# Substitutions in a minibinder against a DUF5659 domain-containing protein

The starting design was a 94-residue minibinder that rested mainly through its second and third helices on a bacterial DUF5659 domain-containing protein.

Target sequence: MNMILQEKDYFKSSDICLCSALCCLGYQIEAFDKQNPSKVIFLIKRDEHLDEIIKLYFAHQLKIEVLAFFNSLKEIKGRIYNI

Starting binder: GRMRKLVKKTVKKLSKEYKLSEETAFIAFAMLENIVKRKLSVDQIARILITINGLLREEVGEKAQPVFDEIVEVLKKDKPKAIEIAVELMKKLQ

Predicted complex (target, then binder):
């Protein structure tokens, strides 16, 4: 392990739609917390832009290309279910 | 780093020249910074490029092409092979 990141360095969410959108913008899910198998929590490392991007998402102002989003969502579902 | 500064300068120049909105410039810069600072696969880079191209075309129509081309040339200064492959993959995915 080359680095131990603190809790505040991660954005945590079970919102797969939001996380799929963030992956379309180049963010990466660093870990999947599957302690509750019915509610997987995604961990995404913060940078200086992430919180503002999340605000745009919830303000319905984040624009994503539809096929890129679909493929991102499909990939994340595959990683959750090991397909 | 050097690439982050170059990307920021390029986005600022293009935003002024082509009258991109502040929101588009911000999102484009965030995506480009992820390409230069993260270890992304060529598939991930291609999907980011699709998103950037789509945002540009939505905002400035056919003027998006010279903006996108300049962005690609800047990225090639950092990752020439990866960007070349990602552009070709982007064309196949569209």
């Amino acid at each position: 392990m080359n680095m131990i990141l603190q809790e505040k360095d991660y954005f945590k969410s079970s919102d797969i739609c939001l996380c799929s959108a963030l992956c379309c913008l180049g963010y990466q899910i660093e870990a999947f917390d599957k302690q509750n198998p019915s509610k997987v929590i995604f961990l995404i490392k913060r940078d200086e832009h992430l919180d503002e991007i999340i605000k745009l998402y919830f303000a319905h102002q984040l624009k994503i290309e539809v096929l890129a989003f679909f493929n991102s969502l499909k990939e994340i579902k595959g990683r959750i279910y090991n397909i | 780093g050097r690439m982050r500064k170059l990307v920021k300068k390029t986005v600022k120049k293009l935003s002024k020249e082509y009258k991109l909105s502040e929101e588009t410039a911000f999102i484009a810069f965030a995506m480009l910074e992820n390409i230069v600072k993260r270890k992304l696969s060529v598939d991930q880079i291609a999907r980011i490029l699709i998103t950037i191209n789509g945002l540009l075309r939505e905002e400035v129509g056919e003027k998006a092409q010279p903006v996108f081309d300049e962005i690609v040339e800047v990225l090639k200064k950092d990752k020439p092979k990866a960007i070349e492959i990602a552009v070709e993959l982007m064309k196949k995915l569209q």

Binder helix 2 lay against target His49, Ile53 and Leu56. The following loop met target Tyr27 and Gln28, and helix 3 reached target Leu25, Gly26 and the stretch from Lys63 to Glu75. All structures and binding effects were computed, not measured. Each round modified the parent, meaning the best design up to that point.

## Round 1: Arg38 to Leu

In the Arg38 to Leu variant, predicted binding was far weaker than in the parent. This loop arginine had packed against target Tyr27; with leucine, no reliable pose emerged. A long, positive side chain may suit this site near target Asp47. Arg38 was retained.

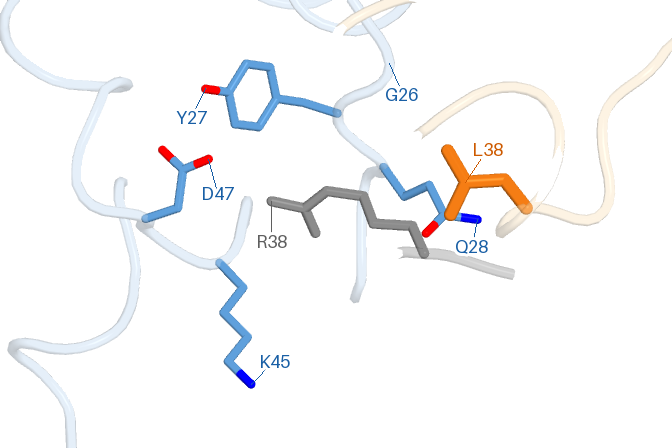
Arg38 (gray) to Leu (orange), laid onto the parent's pose, with target Tyr27, Gln28 and Asp47 in blue. Here and below, any dashes link polar atoms that lie close in one sampled model; the discussion ignores those that don't recur across predictions.

## Round 2: Met31 to Ser

Once Met31 was changed to Ser, the binder was predicted to bind far more tightly. Both helix 2 residues touched target Leu25, but binder Ile27 now also reached target Leu25 and Leu62. The smaller side chain probably let the helix settle closer. Ser31 was carried forward.

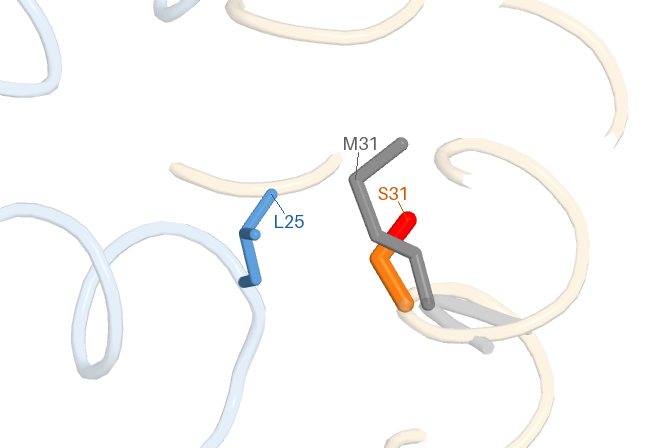
Met31 to Ser beside target Leu25.

## Round 3: Glu33 to Leu

For Glu33 to Leu, the prediction was looser binding. The helix 2 glutamate had hydrogen-bonded to target His49, which leucine only grazed. That bond apparently outweighed any repulsion from nearby target Asp47 and Glu48, and Glu33 stayed.

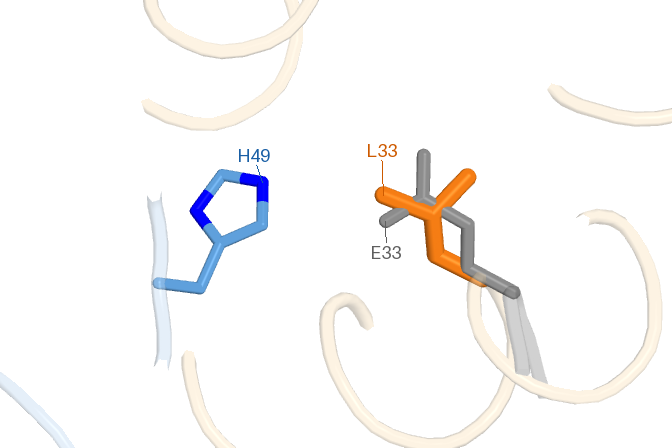
Glu33 to Leu beside target His49.

## Round 4: Ile50 to Arg

Introduced into helix 3, Ile50 to Arg was a setback for predicted binding. Isoleucine had rested on target Glu65 and Ala68. Arginine found no lasting partner despite the neighbouring acid, suggesting that packing was lost without compensation. The parent was kept.

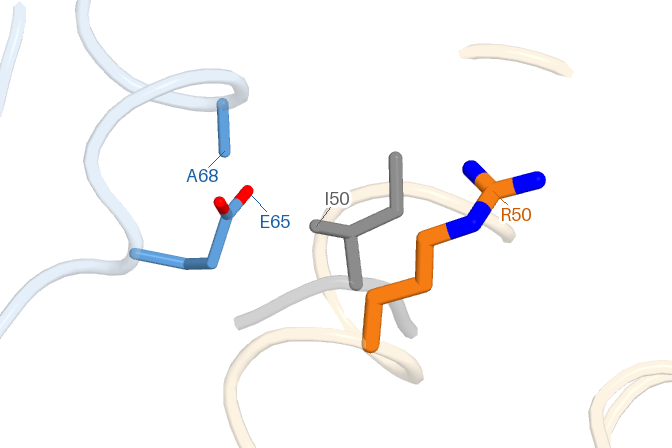
Ile50 to Arg with target Glu65 and Ala68.

## Round 5: Thr51 to Asn

In the Thr51 to Asn variant, modelled binding was much stronger. Threonine had packed against target Ile64 from helix 3, whereas asparagine lay against target Glu65 and hydrogen-bonded to its backbone. The amide extends further than threonine's hydroxyl, which plausibly made the bond possible. Asn51 joined Ser31 in the parent.

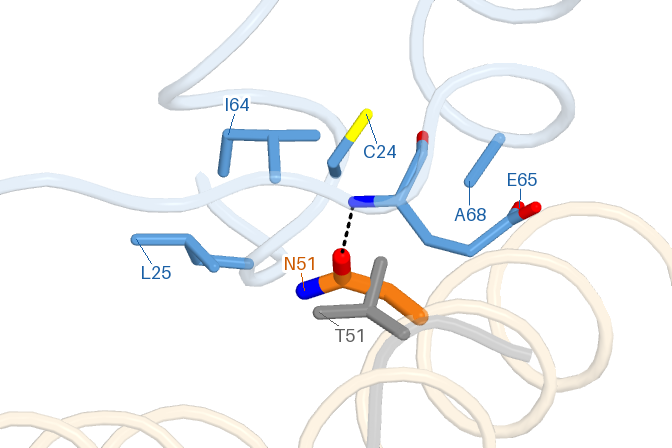
Thr51 to Asn with target Cys24, Ile64 and Glu65.

## Round 6: Ser31 to Trp

Once Ser31 became Trp, the binder was expected to bind far more loosely. Serine had fitted against target Leu25, but the tryptophan variant could not be placed with confidence. Its bulky indole probably lacked room, and Ser31 remained.

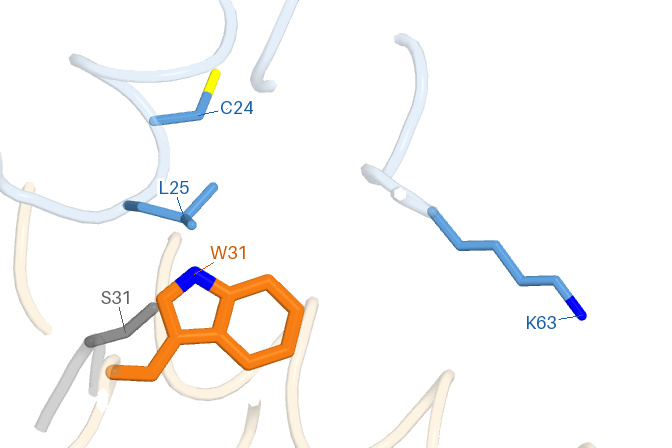
Ser31 to Trp with target Cys24, Leu25 and Lys63.

## Round 7: Phe26 to Ile and Ile48 to Met

For Phe26 to Ile with Ile48 to Met, computed binding was far weaker. On helix 2, phenylalanine had covered target His49, Glu52, Ile53 and Leu56; of these, isoleucine kept only Glu52. On helix 3, methionine preserved the contacts with target Leu25 and Gly26. Neither substitution was tested alone, so the cause remained open. Both were dropped.

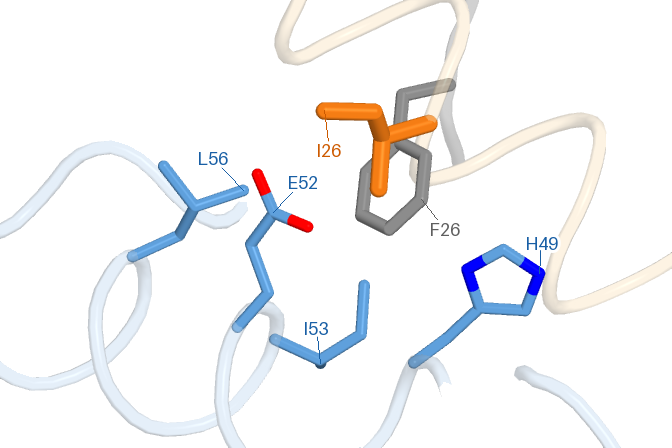
Phe26 to Ile with target His49, Glu52, Ile53 and Leu56.

## Round 8: Ile48 to Lys

Introduced into the parent, Ile48 to Lys was a large setback for predicted binding. Isoleucine had sat on target Leu25 and Gly26, and lysine left no dependable pose. Burying a charge against this nonpolar patch was probably costly. Ile48 was retained.

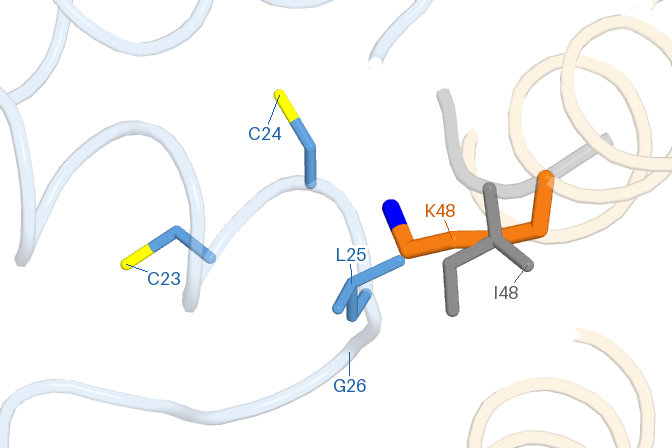
Ile48 to Lys with target Cys24, Leu25 and Gly26.

## Round 9: Phe26 to Asn and Lys37 to Tyr

In the variant combining Phe26 to Asn and Lys37 to Tyr, predicted binding was much weaker. Asparagine merely brushed target Glu52 and Ile53, where the ring had packed broadly. Further along helix 2, tyrosine gave up lysine's salt bridges to target Asp47 and Glu48 and formed no stable contact. Either loss could have contributed, and the parent stood.

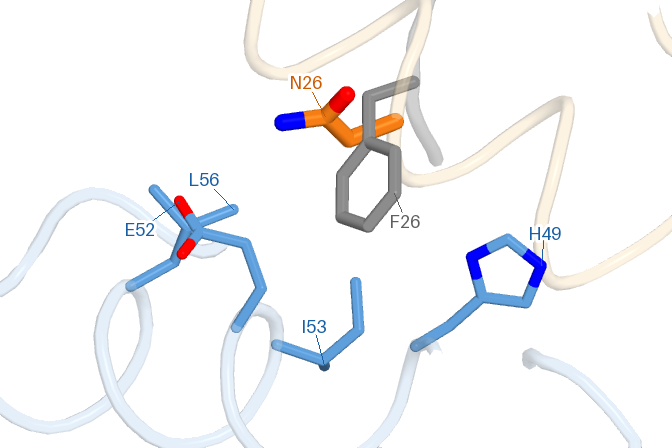
Phe26 to Asn with target His49, Glu52, Ile53 and Leu56.

## Round 10: Val7 to Gln and Ser31 to His

Once Val7 became Gln and Ser31 became His, modelled binding was far looser. Valine on helix 1 had touched target His49, and serine target Leu25; the variant had no trustworthy pose. Crowding by histidine would fit the methionine and tryptophan results, although glutamine may have contributed. Neither was kept.

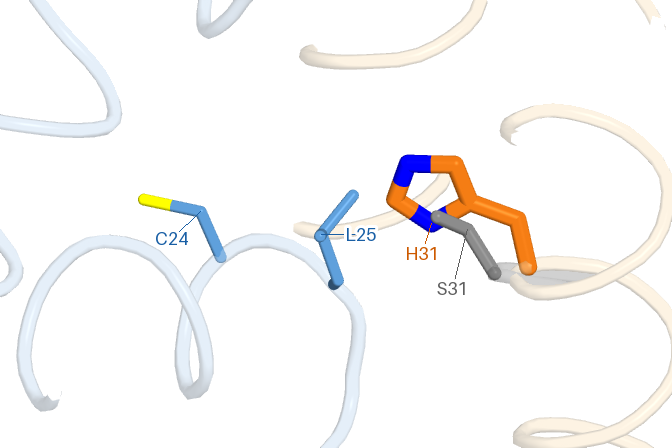
Ser31 to His with target Cys24 and Leu25.

## Round 11: Phe26 to Pro

For Phe26 to Pro, predicted binding was about the same as the parent's. Of the ring's partners, proline retained only target Glu52. Elsewhere, some contacts lapsed, while binder Phe29 and Ala30 gained packing against target His49 and Ile53, respectively. These shifts may have compensated, but the contacts did not fully explain why a residue that usually disrupts helices was tolerated. Phe26 stayed, although its ring appeared dispensable.

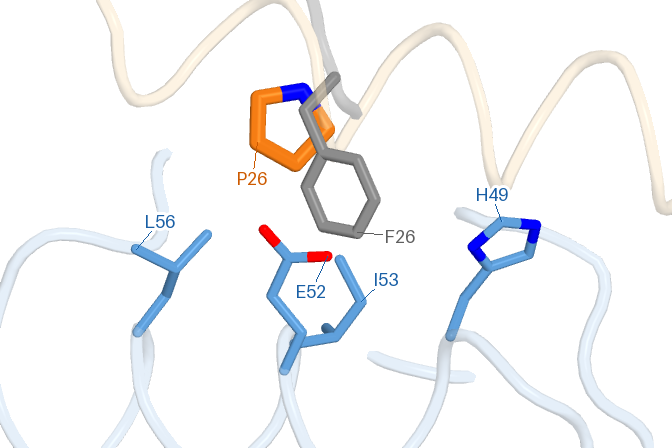
Phe26 to Pro with target His49, Glu52, Ile53 and Leu56.

## Round 12: Asn51 to Arg

Introduced into the parent, Asn51 to Arg was a major setback for computed binding. Asparagine had bonded to the backbone of target Glu65, whereas arginine yielded no convincing complex. A long, charged side chain probably could not fit so near the target's main chain. Asn51 remained.

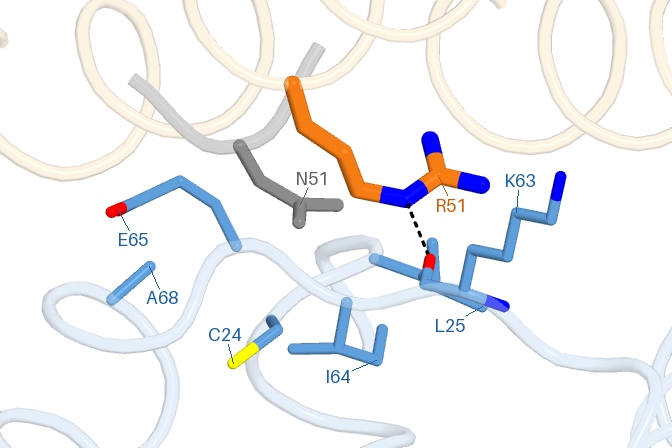
Asn51 to Arg with target Cys24, Ile64 and Glu65.

## Round 13: Arg47 to Glu

In the Arg47 to Glu variant, predicted binding was weaker. The helix 3 arginine had packed against target Cys24, Ala68 and Ser72, hydrogen-bonded to target Asn71 and formed a salt bridge with target Glu75. Glutamate touched target Ala68 and bonded to the backbone of target Ser72, but its charge probably sat poorly near the target's acid. It was not kept.

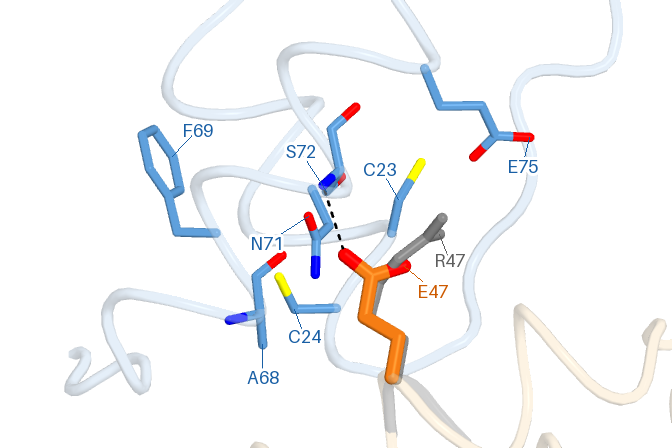
Arg47 to Glu with target Ala68, Asn71, Ser72 and Glu75.

## Round 14: Lys37 to Arg and Arg47 to Trp

Once Lys37 became Arg and Arg47 became Trp, the binder was predicted to bind much as before. Binder Arg37 made no persistent contact, and Trp47 lay against target Leu67, Ala68 and Asn71. Packing by the indole may have offset the salt bridges lost at both positions. The parent was unchanged.

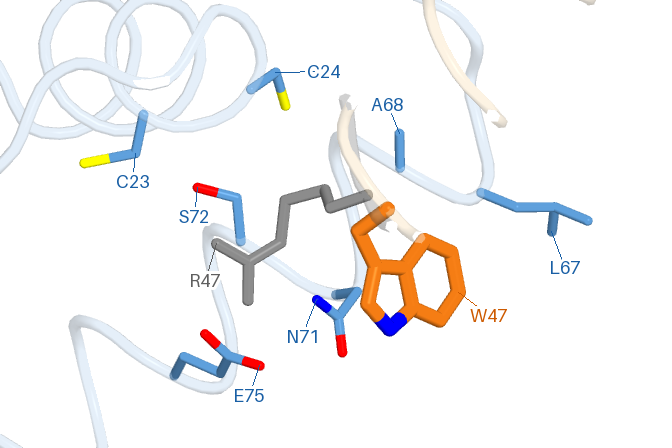
Arg47 to Trp with target Leu67, Ala68 and Asn71.

## Round 15: Asn51 to Gln

For Asn51 to Gln, the prediction was looser binding. Glutamine kept the backbone bond to target Glu65 and added another to target Cys24. However, binder Arg47 lost its bond to target Asn71, and binder Leu55 its packing against target Ile64. The extra methylene may have displaced these neighbours, and Asn51 was retained.

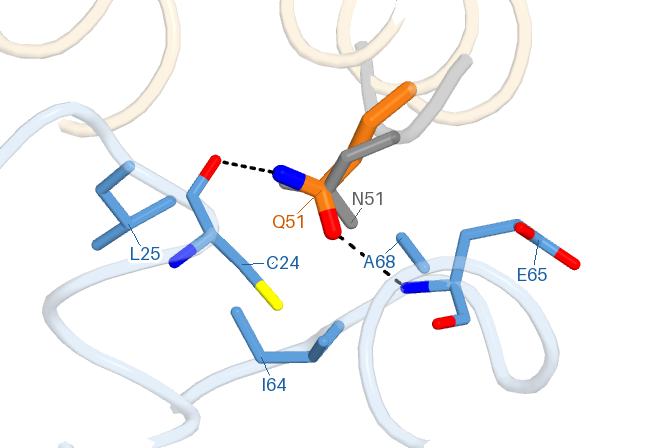
Asn51 to Gln with target Cys24, Ile64 and Glu65.

## Round 16: Arg47 to Asn and Leu55 to Val

Introduced together, Arg47 to Asn and Leu55 to Val improved predicted binding. Asparagine gave up the salt bridge to target Glu75 but hydrogen-bonded to target Asn71, Ser72 and the Ala68 backbone. Valine only skimmed target Lys63 to Glu65, where leucine had packed, and binder Asn51 gained contact with target Cys24. Shorter side chains may have seated helix 3 more snugly, though neither substitution could be credited alone. Both were kept.

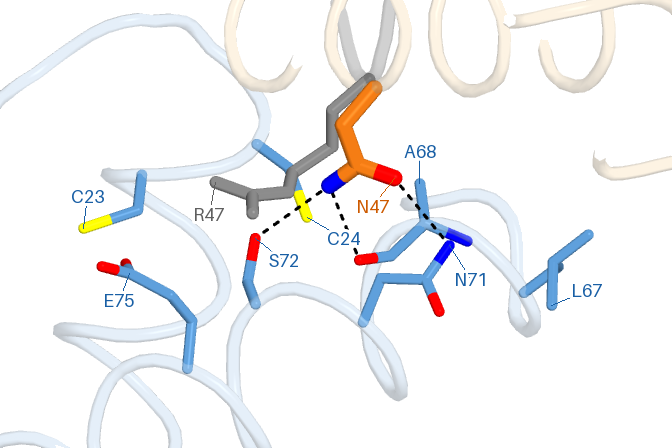
Arg47 to Asn with target Ala68, Asn71 and Ser72.

## The resulting design and what the target favored

The best design overall carried Met31 to Ser, Arg47 to Asn, Thr51 to Asn and Leu55 to Val. Its interface was modelled with confidence, and it ranked far above the start in predicted binding.

Final binder: GRMRKLVKKTVKKLSKEYKLSEETAFIAFASLENIVKRKLSVDQIANILININGVLREEVGEKAQPVFDEIVEVLKKDKPKAIEIAVELMKKLQ

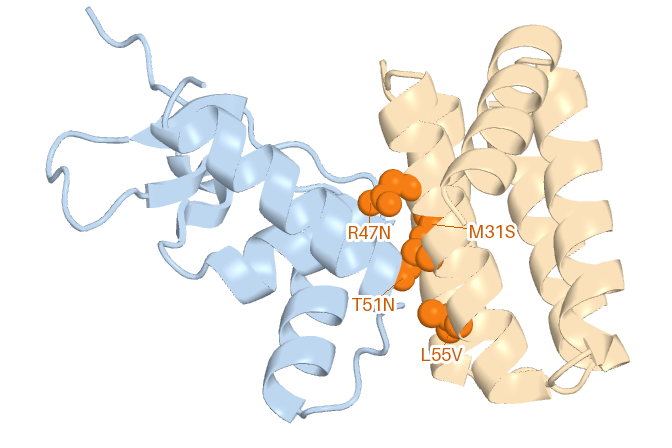
The final complex, with the target pale blue, the binder pale orange and side chains differing from the start as orange spheres.

The predictions favored a close fit around target Leu25 and Gly26, with a small serine at binder position 31 and a nonpolar isoleucine at 48. They favored short amides on helix 3: Asn51 against the backbone of target Glu65, and Asn47, tested only alongside Val55, against target Ala68, Asn71 and Ser72. Binder Glu33, Arg38 and Ile50, facing target His49, Tyr27 and Ala68 respectively, each outperformed the single replacement tried.

The binder substitutions to avoid were those placing bulk at 31, lysine at 48, glutamate at 47, arginine at 50, longer side chains at 51, or leucine at 33 or 38. Binder positions 26 and 37 were less clear-cut, since their large predicted losses arose only in pairs. Overall, the predictions favored suitable size and well-placed hydrogen bonds more consistently than salt bridges.